Mutations in a minibinder against PTS sugar transporter subunit IIA

The target was PTS sugar transporter subunit IIA from a Planctomycetota bacterium.

Target sequence: MCLFFKIYIRGFGKIMKLTDIVSKEDVIEQLVSTTKEGVIEELVGYMVERGKISKEDREGVMGEILSRESLGSTGIGNGLAIPHYKKSKYVQEVVAVFGKSAQGIDFSSLDGELSYLFFLFISPEKYSETDPPHLKILKKLSLLGRDNDFCRFLREAKSREEIYELIEEIDQNLSISA

Starting minibinder sequence: MRRRRRWSREERYEIFRRLQEKAPEIEPGSEEAVILEIAAAFFLDWFLDQDEVDEETQRALEEIVERYLQ

Folding the sequences together gives this model.
Amino acid sequence: MCLFFKIYIRGFGKIMKLTDIVSKEDVIEQLVSTTKEGVIEELVGYMVERGKISKEDREGVMGEILSRESLGSTGIGNGLAIPHYKKSKYVQEVVAVFGKSAQGIDFSSLDGELSYLFFLFISPEKYSETDPPHLKILKKLSLLGRDNDFCRFLREAKSREEIYELIEEIDQNLSISA
Amino acid sequence: MRRRRRWSREERYEIFRRLQEKAPEIEPGSEEAVILEIAAAFFLDWFLDQDEVDEETQRALEEIVERYLQ
């Protein structure tokens, strides 16, 4: 393994927990939208409600996420979609919300299936090249998307509390259960 | 100049999936398992956002793919 990747991995050593960027109150237990754009709008609107972005920045954040989504779907398989924007000019730190749709949304996922679980996040323009926060988030979400039981439990969850407890469990147990 | 392996966008997603499937075959929490998980996240990020990578990063990823996905 080359020296660059060893250095990169050592910088990656700071643990990120999903619960550091998503609190229980940042969970929408049932999205009402039936389209990709509607789901993104609903999630961004919730970020405004939660005070994670200002009302004045709502349209700009919408534009960032929709422009990124237009380059290719963020439906990454197993019912999980991760609408996002890197290097956003509207945030100084990572902000995120989570939402669930029981009916499923056509997110043009590469596996051709509907998306039910939505982890929307925005990361700031400036970050350490050796500790990029979006890669830590993607590592966790990749582990989630691999675990069929967690994905099923999240889809079946009936309350915000149950969803949040499952997210906490992802933080504690995915590397142990793999 | 040497020709570099250039993975298409679709190949990056496929490699992400293969690394994701390979990592559980390695001892959990080992340095190797962590390397595979980080590499999978890197390929996912690369598939999603189409950033360019420099030659050192390209070579490092090629070594990982050769070693673990043969």

All structures and binding outcomes described here were computed, and none rests on a laboratory measurement.

The first step, P24G in helix 1, was predicted to improve binding and gave a new parent sequence. Pro24 had rested against the target's Arg146, which glycine only grazed. Elsewhere, binder Gln20 and Phe42 gained packing against target Ser142 and Phe5, respectively, and binder Gln50 formed a hydrogen bond to the backbone of target Leu71. Removing the rigid proline may have let the helices settle more favorably.

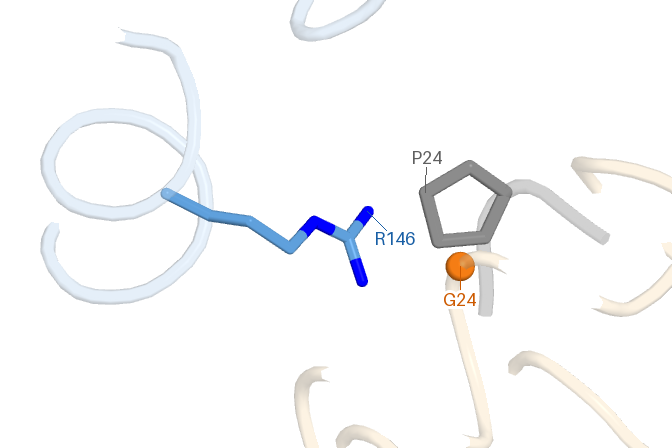
P24G beside target Arg146, with the old side chain in gray, the new one in orange and target residues in blue. Throughout, dashed lines are the polar contacts of just the one model drawn; the text follows the consensus of the predictions, so the two can differ.

With E37L in helix 2, the design was predicted to bind worse, and the mutation was dropped. Glu37 had lain against target Lys139 and Leu143, forming a salt bridge with the lysine. Leucine instead met target Ile76 in a different binding pose, suggesting that the charge pair had helped to position the helix.

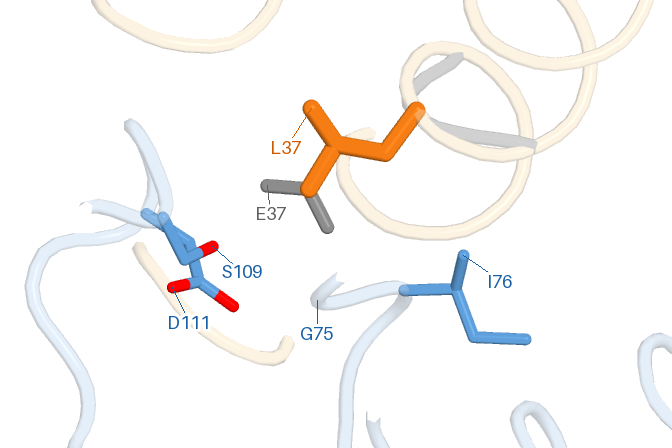
E37L with target Gly75, Ile76, Ser109 and Asp111, the old binder superimposed on the new pose.

R67K in helix 3 left predicted binding about the same and was not kept. Both positively charged side chains only brushed the target's Met1, so little seemed to depend on their shape.

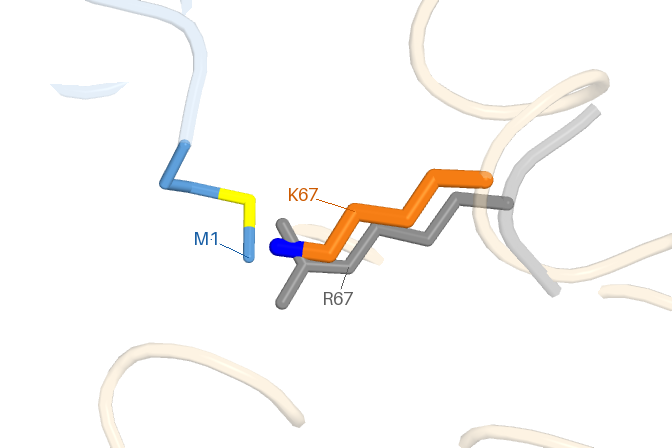
R67K near target Met1.

The helix 2 mutation L44E was predicted to impair binding severely and was discarded. Leu44 had packed against target Leu138, whereas the glutamate variant could not be placed reliably on the target. The likely cause was the cost of burying a charge against a nonpolar surface.

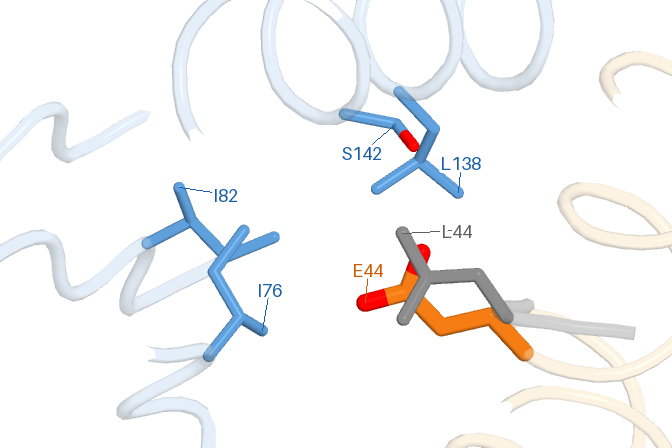
L44E with target Ile76, Ile82, Leu138 and Ser142.

A60L in helix 3 made no appreciable difference to predicted binding, and the parent sequence stood. Alanine had touched target Phe4 and Phe5, while the larger leucine touched only Phe4, and some packing elsewhere disappeared. The added bulk apparently found no useful space to fill.

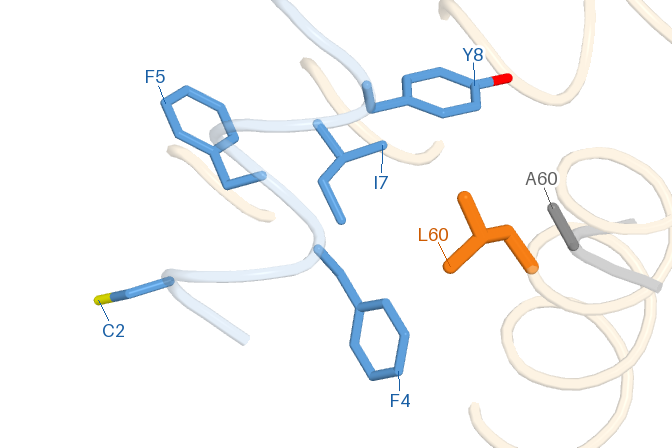
A60L with target Cys2, Phe4, Phe5, Ile7 and Tyr8.

The next step, R67N in helix 3, was predicted to be neutral and was not carried forward. Asparagine gave up both the positive charge and the glancing contact with target Met1. Together with the lysine result, this suggested that position 67 contributed little.

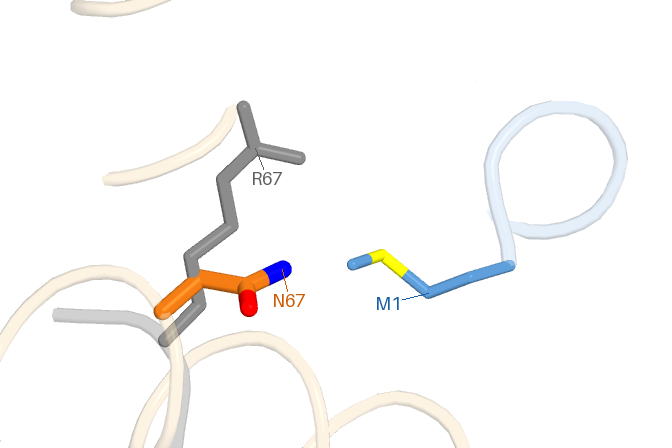
R67N shown with target Met1.

With R9Q in helix 1, the design was about as likely to bind, by the model, and arginine stayed. Arg9 had skimmed the target's Leu71, Gly72 and Ser73, and glutamine skimmed only Leu71. The hydrogen bond from binder Gln50 to that leucine's backbone also vanished without evident cost.

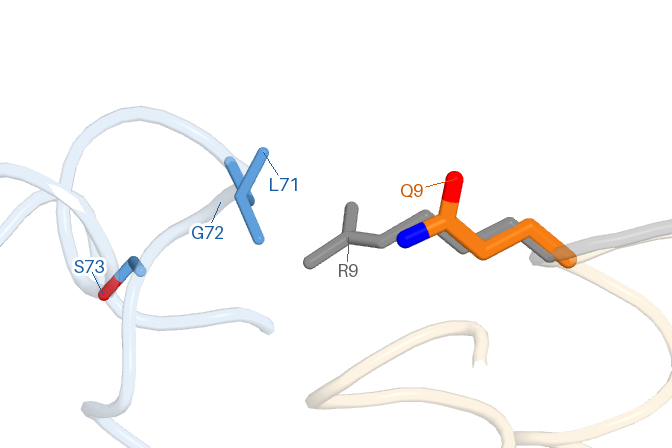
R9Q beside target Leu71, Gly72 and Ser73.

A41L in helix 2 made the design less likely to bind, by the model, and was rejected. Ala41 had sat against target Lys139, but leucine lay against target Thr74 in a different pose. The original arrangement probably had too little room for a branched side chain here.

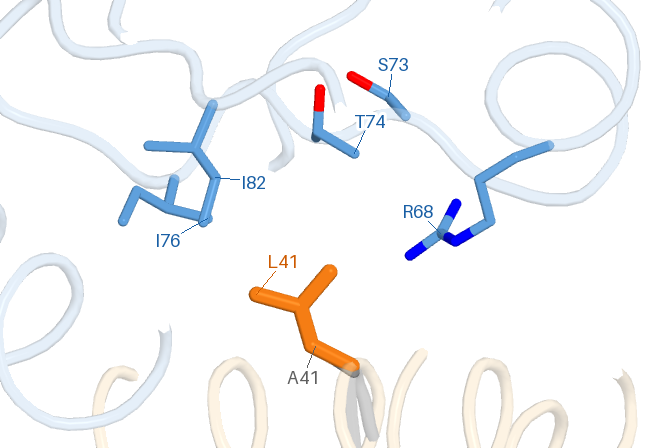
A41L with target Arg68, Ser73, Thr74, Ile76 and Ile82, the old binder superimposed on the new pose.

Q20N in helix 1 was predicted to improve binding and entered the parent sequence. Like glutamine, asparagine packed against target Ser142 and Arg146, hydrogen-bonded to the serine's backbone, and bonded through its own backbone to the arginine. The shorter amide may have been easier to hold in place, but these unchanged contacts did not explain the gain.

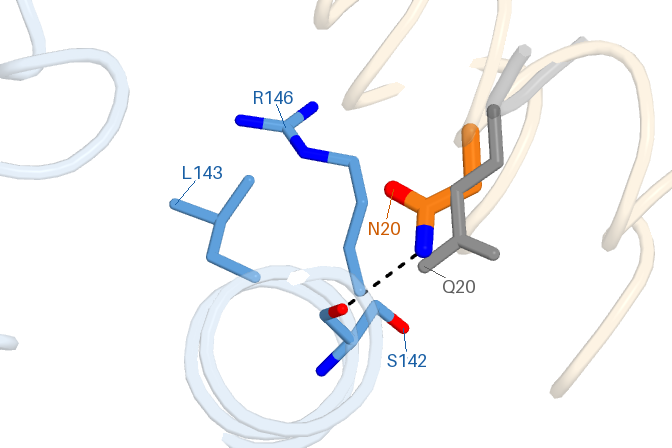
Q20N with target Ser142, Leu143 and Arg146.

T57V in helix 3 left predicted binding essentially unchanged and was set aside. Exchanging a hydroxyl for a methyl group loosened the contact with target Phe4, while binder Glu63 picked up a contact with target Cys2.

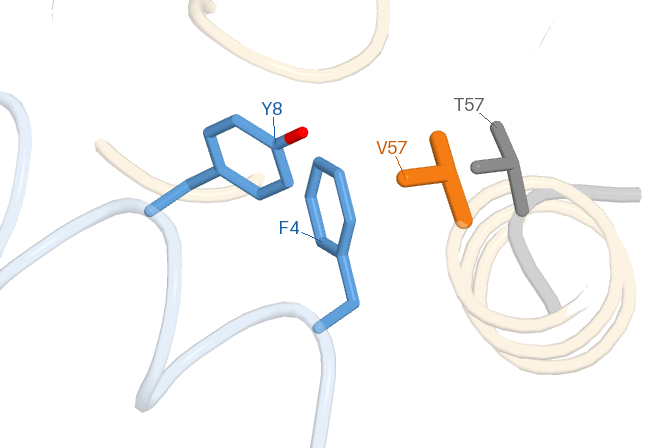
T57V near target Phe4 and Tyr8.

After I38D in helix 2, the design was predicted to bind better and became the parent sequence. Isoleucine had packed against target Phe5, Tyr8, Ile9 and Lys139. Aspartate lay against target Tyr8 and Phe12 and formed a salt bridge with Lys139, while binder Glu37 lost its own bridge to that lysine. Position 38 may have offered a better geometry for the charge pair, enough to outweigh the nonpolar contacts lost there and at binder Ile35.

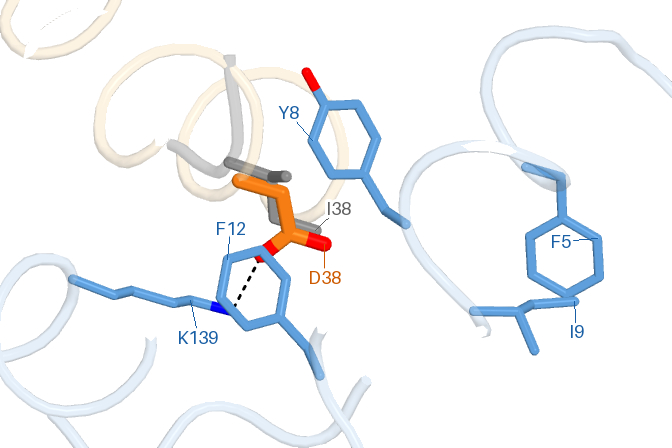
I38D with target Phe5, Tyr8, Ile9, Phe12 and Lys139.

A41D, one turn along helix 2, made the design far less likely to bind, by the model, and was dropped. Alanine had packed against target Lys139, and with aspartate no dependable binding arrangement emerged. A nearby lysine was thus no guarantee that an acid would suit. Since leucine had also fared poorly, the site probably called for a small, uncharged residue.

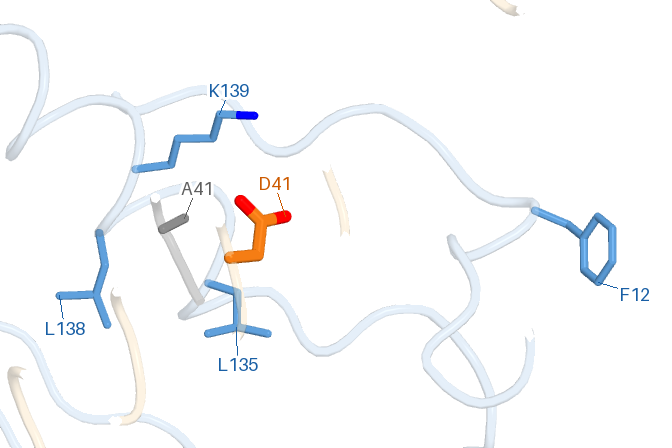
A41D with target Phe12, Leu135, Leu138 and Lys139.

I64V in helix 3 was predicted to leave binding much as it was and was not adopted. Isoleucine had leaned on target Phe4, and the smaller valine leaned on Phe5 instead, apparently an even trade between nonpolar contacts.

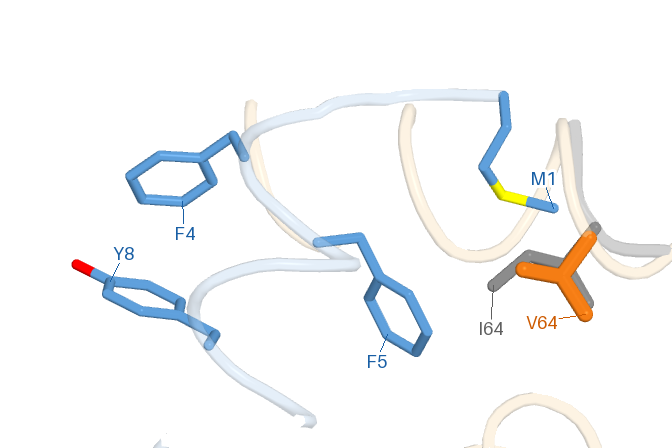
I64V with target Met1, Phe4, Phe5 and Tyr8.

The mutation N20P in helix 1 was predicted to impair binding, so asparagine remained. In the parent sequence, Asn20 hydrogen-bonded to the backbone of target Ser142 and held target Arg146 through both side chain and backbone. Proline kept only the packing against Arg146, and the binder shifted. The lost hydrogen bonds and proline's tendency to distort helices could both have contributed.

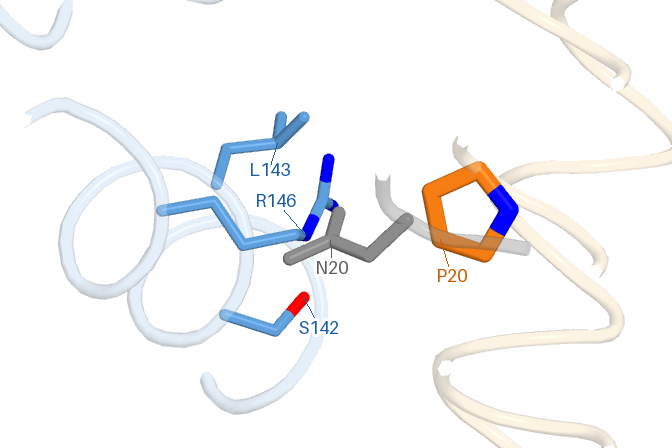
N20P with target Ser142, Leu143 and Arg146.

D49W in helix 2 made the design more likely to bind, by the model, and joined the parent sequence. Aspartate had formed a salt bridge with target Arg68 and touched Lys86. Tryptophan gave up the bridge but spread across the target's Arg68, His84, Tyr85 and Lys86 and hydrogen-bonded to the histidine. Binder Arg9 also gained a hydrogen bond to the backbone of target Leu71. The broad indole ring, able to lie along aromatic rings and long basic side chains, probably offered more than the exposed charge pair had.

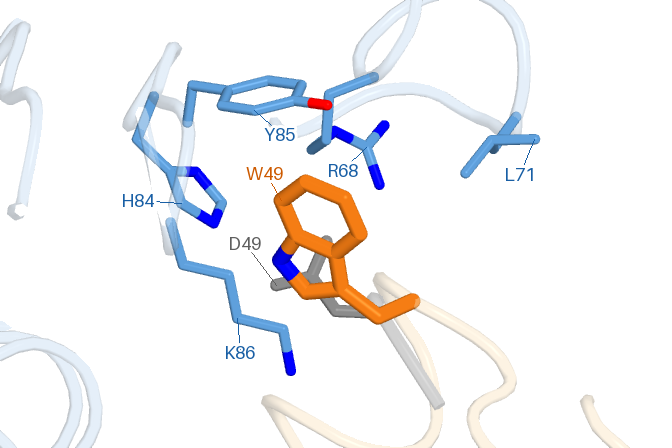
D49W with target Arg68, Leu71, His84, Tyr85 and Lys86.

The neighboring mutation L48F produced no clear change in predicted binding and was not retained. Leucine had touched target Thr74 and hydrogen-bonded through its backbone to target Arg68. Phenylalanine kept both interactions and added packing against the target's Arg68, Ile76, Ile82, His84 and Leu138. However, binder Asn20 and Leu44 lost packing against target Arg146 and Ile76, respectively, which may have offset the additions.

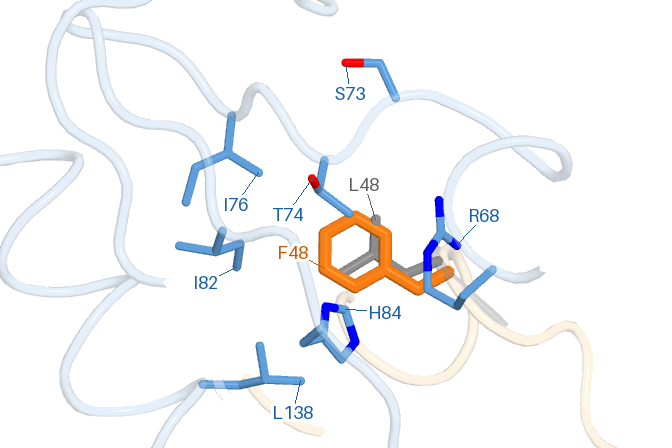
L48F with target Arg68, Ser73, Thr74, Ile76, Ile82, His84 and Leu138.

With E63D in helix 3, the design was predicted to bind about equally well, and glutamate stayed. Neither acid made a lasting contact with the target, so its length presumably mattered little.

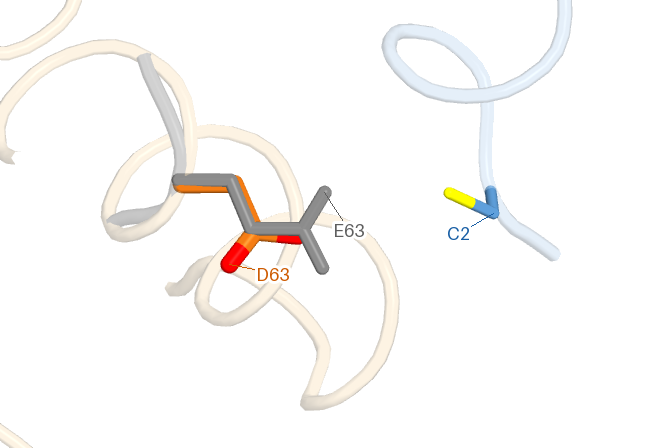
E63D shown with target Cys2.

After L48Q in helix 2, the design was predicted to bind much worse, and the mutation was rejected. Glutamine lay against target Arg68 but lacked leucine's backbone hydrogen bond to that residue and its contact with target Thr74. Given that phenylalanine had been tolerated, a polar amide was probably ill suited to this largely nonpolar site.

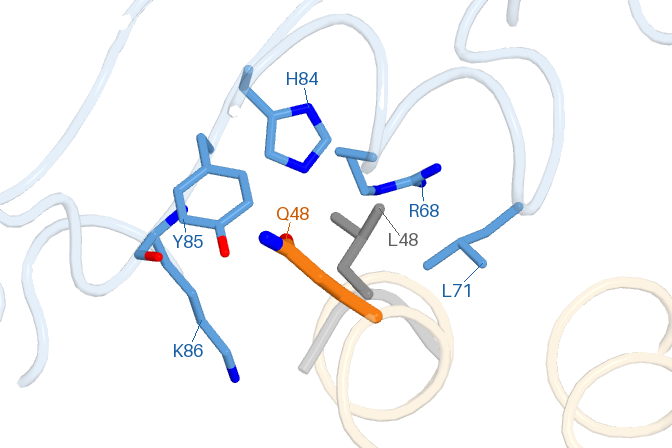
L48Q with target Arg68, Leu71, His84, Tyr85 and Lys86, the old binder superimposed on the new pose.

The best design overall carried Q20N/P24G/I38D/D49W. It was predicted to bind far better than the starting minibinder, and its interface was modelled with confidence.

Final minibinder sequence: MRRRRRWSREERYEIFRRLNEKAGEIEPGSEEAVILEDAAAFFLDWFLWQDEVDEETQRALEEIVERYLQ

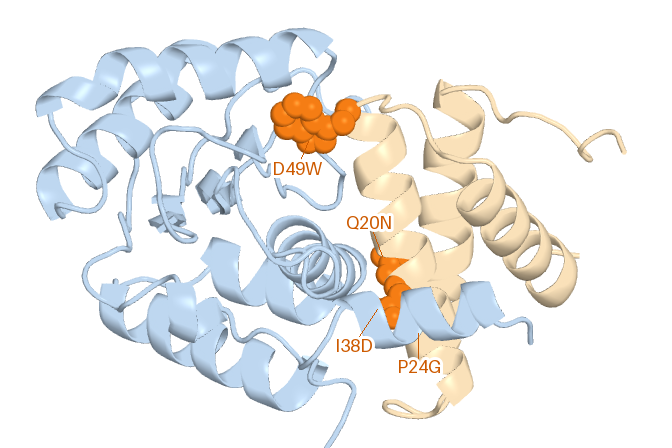
The final complex, with the target in pale blue, the binder in pale orange and the side chains that differ from the start as orange spheres.

The predictions favored an interface carried mainly by binder helix 2. Its core had a small alanine at position 41, nonpolar side chains at 44 and 48 against target Ile76 and Thr74, and a tryptophan at 49 across target Arg68, His84, Tyr85 and Lys86. Around this core, binder Asp38 paired with target Lys139 while binder Glu37 packed alongside, and the unmutated binder Asp45 and Asp51 paired with target Lys86. On helix 1, the predictions favored a short amide at 20, hydrogen-bonded to target Ser142 and Arg146, and glycine over proline at 24. They were indifferent to the mutations tried at position 9 and in helix 3. They argued against leucine at 37, bulk or an acid at 41, an acid at 44, a polar amide at 48 and proline at 20.